# Reshaping a minibinder against an iron chaperone

The target is an iron chaperone from the Terrabacteria group.

Target sequence: MAFYSEFLDQLDNQEHRMVLEKVLDWVSETYPQLGGKIAWKQPMFTDHGTFIIGFSVAKNNFAFTPESVTISKFETQIEKTGYTHTPNIVRVPFDAKIDYELIGKMIEFNIEDKKDYSNFFRK

Starting binder sequence: NEEIERMIRETKERMKEYDRIFEKLIPKAKEAEESDDDSEAHLLLWEIAIIVMQALGSLLSFLKDLLNQ

The predicted pose of the binder on its target:
């Protein structure tokens, strides 16, 4: 089973669970080279032992972080979606349209930018 | 030597930036907890945890670079 199945099981709202499951399944299927691990009960996708993207959830949104460098690089595109963000995370309302293309671009940027990286997070 | 001094300075600047972020996040986490918004408090703690892990990683990277001098 997927490494994030217990993370999804803690969601009480079935519609929210379905939305987040689709997102996590999409990442896993589109980027099968990514590894998975759990930290603080939250899923992280990794590549060559480096952090690529992590997910969390609140009542009415899920959140993800691709690290601050990547949020900064894609800031204009994030704002066009209507998602809110800090320098450190992006929040996606469960009832919003999911921009898989944008999420994919962030993942792809991190995979390439960190391909020779040896530390888990950027400095 | 000059390289070590640069490494220390850059690491201090990164730690100051992390500290500024904590100063913004901790009051928000307290406010969520006081409002019994447990899911929001949990998400804010997750954001804080990611930043703590990044700061620890930055310190470990600094130590690694120092030992390779």
């Amino acid at each position: 089973m997927a490494f994030y199945s217990e993370f999804l099981d803690q969601l009480d709202n079935q519609e929210h669970r379905m939305v987040l499951e689709k997102v996590l399944d999409w990442v896993s299927e589109t980027y099968p080279q990514l590894g998975g691990k759990i930290a603080w009960k939250q899923p992280m996708f990794t590549d060559h032992g480096t952090f690529i993207i992590g997910f969390s959830v609140a009542k009415n949104n899920f959140a993800f972080t691709p690290e601050s460098v990547t949020i900064s690089k894609f800031e204009t595109q994030i704002e066009k979606t209507g998602y809110t963000h800090t320098p450190n995370i992006v929040r996606v309302p469960f009832d919003a349209k999911i921009d898989y293309e944008l999420i994919g671009k962030m993942i792809e940027f991190n995979i390439e930018d960190k391909k020779d990286y040896s530390n888990f997070f950027r400095k | 030597n000059e390289e070590i001094e640069r490494m220390i300075r850059e690491t201090k600047e990164r730690m100051k930036e992390y500290d500024r972020i904590f100063e913004k996040l901790i009051p928000k986490a307290k406010e969520a907890e006081e409002s019994d918004d447990d899911s929001e408090a949990h998400l804010l703690l997750w954001e804080i945890a990611i930043i703590v892990m990044q700061a620890l990683g930055s310190l470990l990277s600094f130590l690694k670079d120092l030992l390779n001098q």

All structures here are computed, and the effect of each replacement is inferred from those predictions rather than measured.

## The second helix and the loop before it

Trial 1 changes the binder's Ser61, in its second helix, to Thr. For binding to the target, this replacement is predicted to be neutral. Ser61 hydrogen bonds to the target's Lys123 and rests against it. Thr stays beside that lysine but bonds to the target's Asn119 instead. One polar contact appears to stand in for another, and the parent sequence is unchanged.

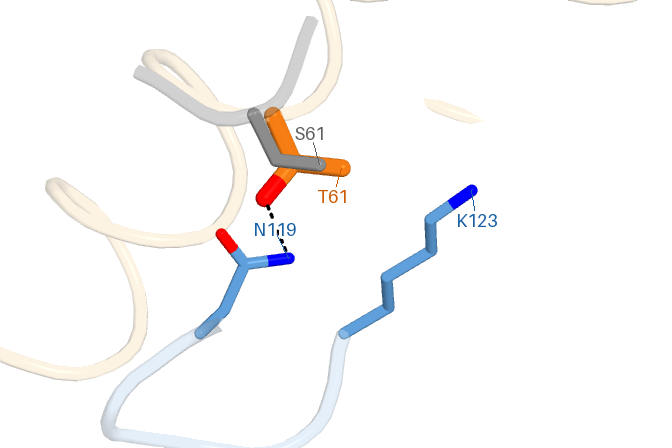
Ser61 to Thr, with the old side chain in gray, the new one in orange and the target's Asn119 and Lys123 in blue. Here and below, any dashes link polar atoms that lie close in one sampled model; the discussion ignores those that don't recur across predictions.

Trial 2 changes Asp37, in the loop between the binder's helices, to Pro. This is predicted to improve binding. Asp37 has no lasting contact, and Pro only grazes the target's Lys59, so the effect is probably indirect: proline restricts the backbone and may reposition the helices. The binder's Asp19, Phe22 and Glu23 now engage the target's Trp40, while its Arg14 and Ser39 lose their contacts. Pro37 enters the parent sequence.

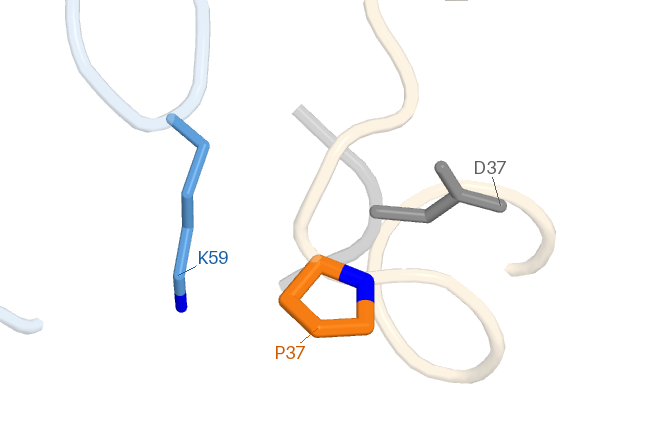
Asp37 to Pro near the target's Lys59, with the old binder laid onto the new pose.

## The face of the second helix

Trial 3 combines Glu34 to Lys, in the first helix, with Ile50 to Phe, in the second. For this variant, the predicted strength of binding persists. Neither Glu nor Lys at 34 holds a contact. Ile50 lies against the target's Trp40 and Thr65, and the larger Phe also reaches its Met44, Phe51 and Phe121. The contacts do not explain why this wider reach brings no gain, and neither replacement is kept.

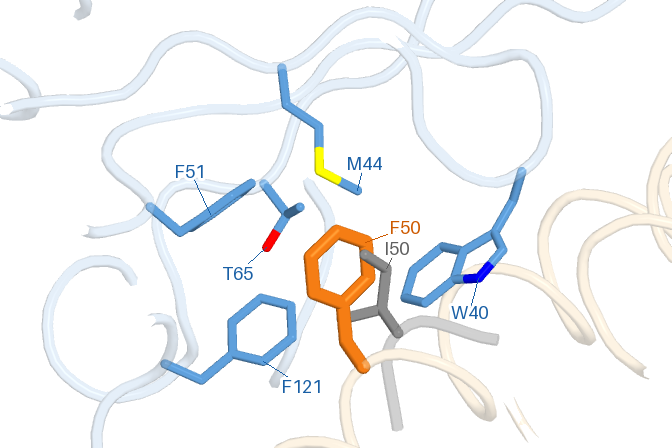
Ile50 to Phe among the target's Trp40, Met44, Phe51, Thr65 and Phe121.

Trial 4 pairs Ser39 to Phe, in the loop, with Ile50 to Val. For binding to the target, the pair is predicted to be detrimental. Position 39 has no stable partner before or after. Val, one carbon shorter than Ile, keeps the target's Thr65 but loses its Trp40. Looser packing or an unpartnered hydrophobic ring could each be responsible, and both replacements are dropped.

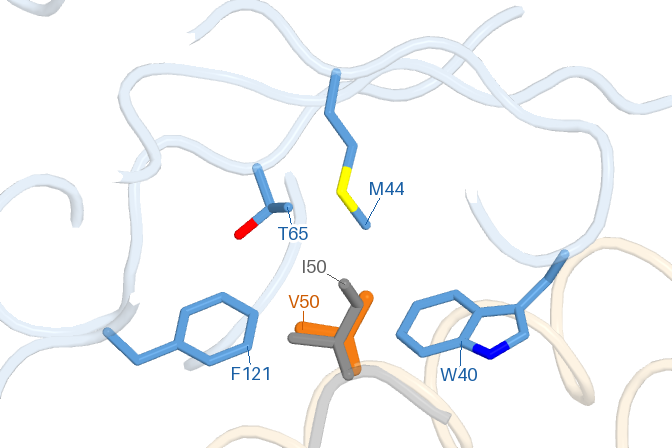
Ile50 to Val, with the target's Trp40, Met44, Thr65 and Phe121.

Trial 5 makes Glu23 to Asp in the first helix and Trp46 to Phe in the second. Together they are expected to impair binding. Asp23 still hydrogen bonds to the backbone of the target's Trp40 but no longer lies against that residue. Trp46 spreads across the target's strands, and the smaller Phe gives up Gly54, Phe55, Ala63 and Phe64 there, though it picks up Trp40. Reduced coverage is a plausible cause, but the two effects cannot be separated. The parent sequence stands.

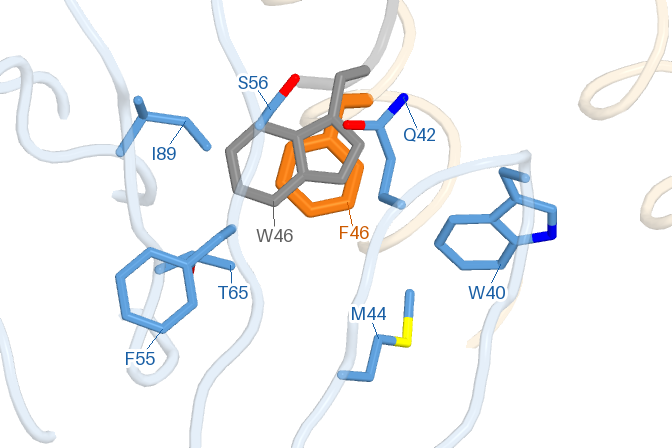
Trp46 to Phe, with target residues including Trp40, Gln42, Phe55, Ser56, Thr65 and Ile89.

## Between the target's Trp40 and Phe121

Trial 6 introduces Ile26 to Phe in the first helix and Gly57 to Ser in the second. For this variant, the predicted strength of binding grows greatly. Ile26 touches the target's Trp40 and Lys41, whereas Phe meets only Trp40, placing one aromatic side chain against another. Ser57 reaches the target's Phe121, where Gly made no steady contact, and serine also suits a helix better than glycine.

Nearby, the binder's Glu33 settles against the target's Ala58 and hydrogen bonds to the backbone of its Lys59. The gain comes even though the binder's Glu34 approaches the target's like-charged Asp12, and its Glu23 and Ile50 each lose an interaction with Trp40. This trial cannot divide the credit, and both replacements join Pro37 in the parent sequence.

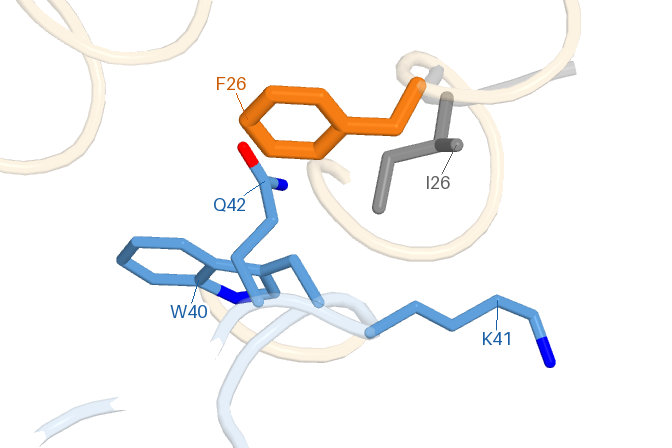
Ile26 to Phe beside the target's Trp40, Lys41 and Gln42.

Trial 7 combines Trp46 to Phe with Ile51 to Ala, both in the second helix. For binding to the target, the combination is predicted to be strongly detrimental. Phe46 gains the target's Gln42 but loses its Trp40, Gly54, Ala63 and Phe64, and Ala51 falls short of the target's Asn88, which Ile touched. The binder's Glu33 also loses its hydrogen bond. Shrinking two hydrophobic side chains likely leaves the interface underfilled, and neither is carried forward.

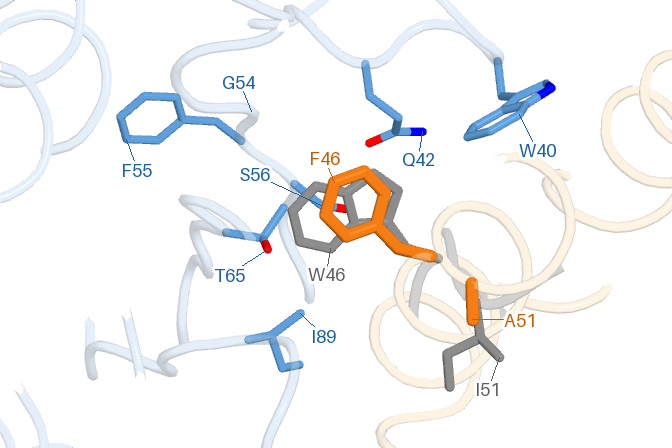
Trp46 to Phe and Ile51 to Ala, with target residues including Trp40, Gln42, Gly54, Thr65 and Ile89.

Trial 8 joins Ile50 to Phe with Gln54 to Glu, one helical turn along. The pair is predicted to impair binding. In this parent sequence Ile50 only brushes the target's Trp40 and Thr65, while Phe fits against its Met44, Phe51, Thr65 and Phe121. Glu54 keeps Gln's contact with Phe121 but brings a negative charge close to the target's Glu67, and the binder's Glu33 loses its hydrogen bond. Repulsion is a reasonable suspect, and the pair is set aside.

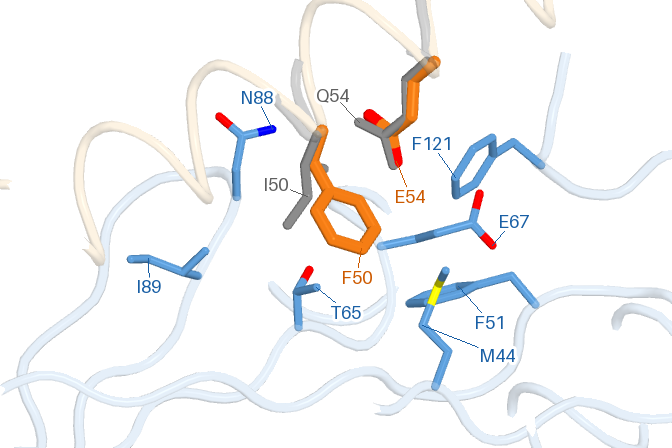
Ile50 to Phe and Gln54 to Glu, with target residues including Met44, Phe51, Thr65, Glu67 and Phe121.

Trial 9 makes Ile50 to Phe alone. For this variant, the computed strength of binding holds level. The ring meets the target's Phe51, Thr65 and Phe121, replacing Ile's marginal contacts. The site evidently has room for an aromatic group without rewarding it, which points to Glu54 as the liability in trial 8. Ile50 stays.

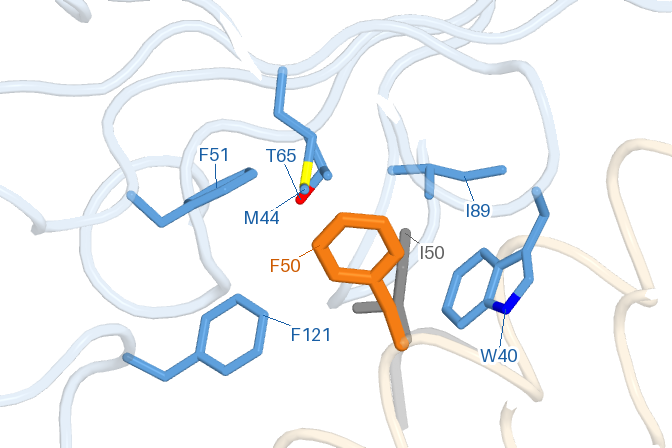
Ile50 to Phe, with the target's Trp40, Met44, Phe51, Thr65, Ile89 and Phe121.

Trial 10 pairs Asp19 to Ser, in the first helix, with Gln54 to Glu. For binding to the target, these replacements are predicted to be detrimental. Ser19 preserves Asp's hydrogen bond to the target's Trp40 and adds one involving backbone, although the binder's Trp46 loses touch with Trp40. Glu54 again sits near the target's Glu67, the feature shared with trial 8. Neither is kept.

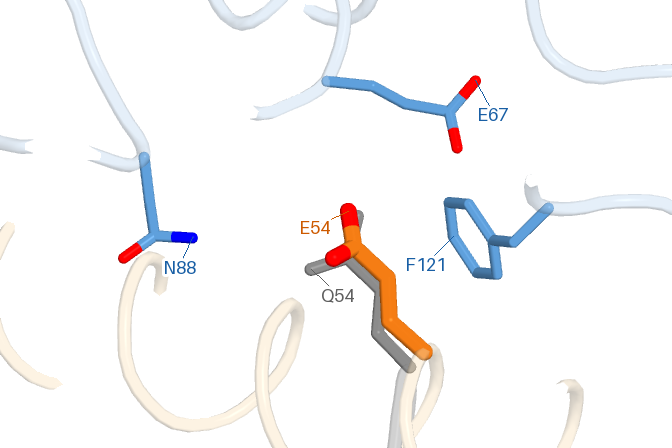
Gln54 to Glu, with the target's Glu67, Asn88 and Phe121.

Trial 11 isolates Gln54 to Glu. This replacement is predicted to impair binding. The two side chains are almost the same shape, and both lie against the target's Phe121, but Glu places a carboxylate beside that of the target's Glu67. Charge repulsion is the simplest inference and fits trials 8 and 10 too. The parent sequence retains Gln54.

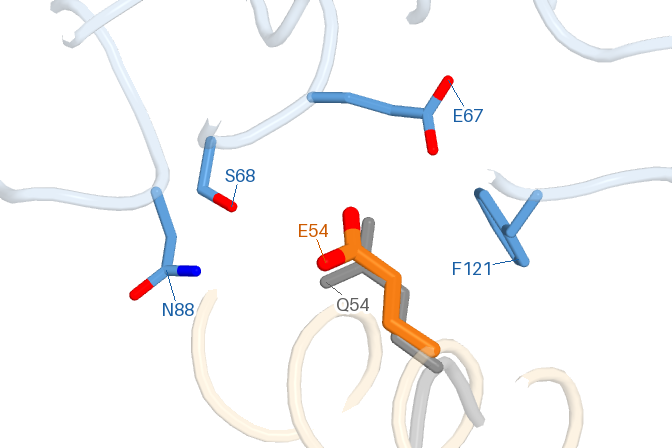
Gln54 to Glu beside the target's Glu67, Ser68, Asn88 and Phe121.

Trial 12 combines Asp19 to Ser with Ile50 to Phe. For this variant, the predicted strength of binding persists. Ser19 again bonds to the target's Trp40 as the binder's Trp46 parts from it, and Phe50 reaches the target's Phe51, Thr65, Glu67 and Phe121. The binder's Gln54 now hydrogen bonds to Glu67, showing how an amide can pair with an acid that would repel Glu. These additions bring no net gain and are not adopted.

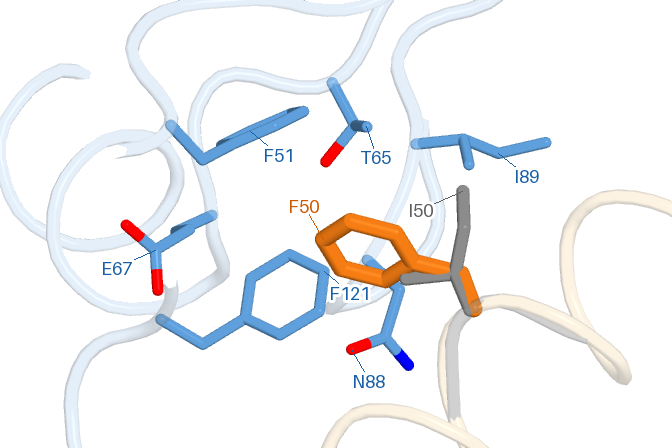
Ile50 to Phe, with the target's Phe51, Thr65, Glu67, Asn88, Ile89 and Phe121.

## The first helix and the far end of the second

Trial 13 makes Glu23 to Asp and Glu33 to Lys, both in the first helix. For binding to the target, the pair is predicted to be severely detrimental. Asp23 trades packing against the target's Trp40 for a hydrogen bond to its backbone. Lys33 merely skims the target's Val57, Ala58 and Lys59, losing Glu's backbone bond and bringing a positive charge toward a lysine.

The binder's Glu40 also loses its bond to the target's Asn61, and a new salt bridge from the binder's Asp38 to Lys59 does not compensate. The charge reversal may be the cause, but Asp23 also appears in the predicted loss of trial 5. Both are discarded.

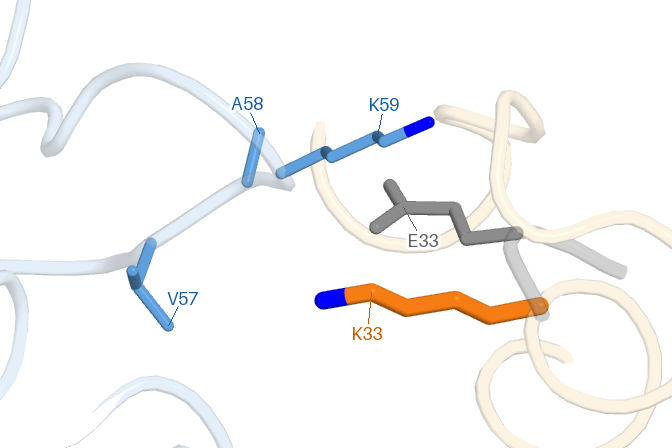
Glu33 to Lys beside the target's Val57, Ala58 and Lys59.

Trial 14 changes Phe26 to Leu. This is expected to impair binding. Leu still touches the target's Trp40, but the binder's Glu23 and Ile50 regain their earlier interactions with that residue and its Glu33 loses the bond to the target's Lys59. This partial reversal of trial 6 suggests that the aromatic ring helps set the pose as well as supplying contact. Phe26 stays.

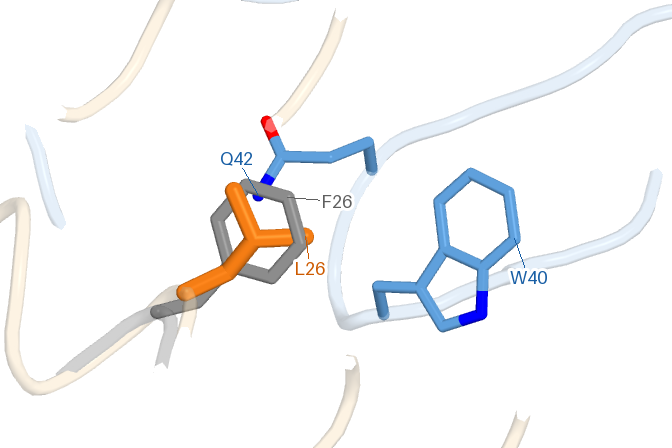
Phe26 to Leu beside the target's Trp40 and Gln42.

Trial 15 makes Asp19 to Ser alone. For this variant, the modelled strength of binding is about the same. Ser keeps the hydrogen bond to the target's Trp40 and adds a backbone one, while the binder's Trp46 loses its Trp40 contact. A small polar group appears sufficient here, charged or not, and the parent sequence keeps Asp19.

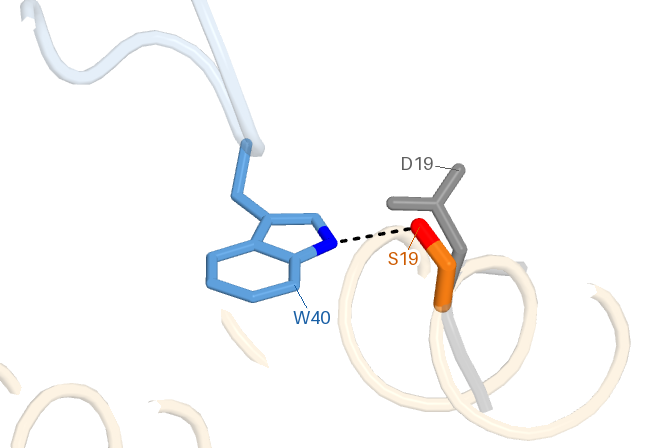
Asp19 to Ser beside the target's Trp40.

Trial 16 pairs Glu33 to Asp with Ser61 to Ala. For binding to the target, the pair is predicted to be neutral. Asp33 gives up the target's Ala58 but still hydrogen bonds with its Lys59, retaining the negative charge that trial 13 reversed. Ala61 rests against the target's Lys123 without the bond to Asn119 that Ser makes in this parent sequence, so that bond seems dispensable. Neither is carried forward.

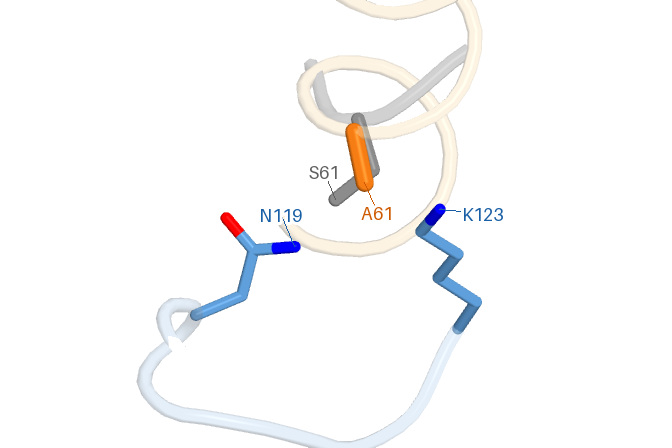
Ser61 to Ala beside the target's Asn119 and Lys123.

## The whole interface

The best design is the parent sequence from trial 6, carrying Ile26 to Phe, Asp37 to Pro and Gly57 to Ser. Its interface is modelled with confidence, and it is predicted to bind far better than the starting binder.

Final binder sequence: NEEIERMIRETKERMKEYDRIFEKLFPKAKEAEESDPDSEAHLLLWEIAIIVMQALSSLLSFLKDLLNQ

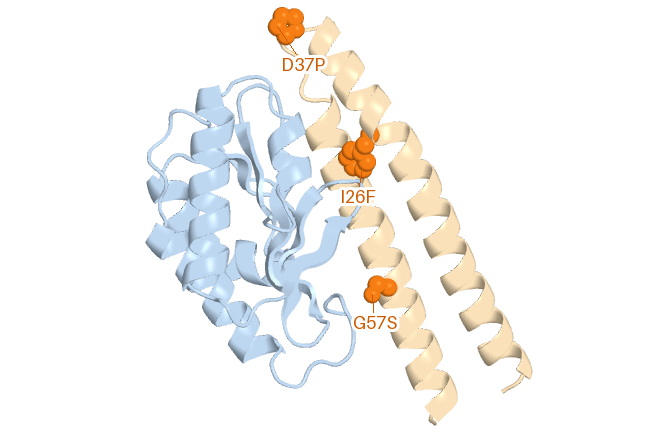
The final complex, with the target in pale blue, the binder in pale orange and the side chains that differ from the start as orange spheres.

The predictions favor a binder that covers the target's strands with Trp46, flanked by Leu43 and Ile51, and surrounds the target's Trp40 with Phe22, Phe26 and Met53. They favor Pro37 in the loop, uncharged Gln54 near the target's Glu67, and Ser57 against its Phe121, though Ser57 is never tested alone.

At the edges, the models pair the binder's Glu33 with the target's Lys59, Glu40 with Arg91, Glu47 with Thr86 and Asp65 with Lys123. Of these binder positions only 33 is varied, and an acid appears to suit it. There is latitude for Asp or Ser at binder position 19, Ile or Phe at 50, and a small side chain at 61.

The clearest things to avoid are Glu at 54 and Leu in place of Phe26, each predicted to weaken binding on its own. Smaller side chains at 23, 46, 50 and 51, Phe at 39 and Lys at 33 are disfavored only in combinations, so their individual costs remain uncertain.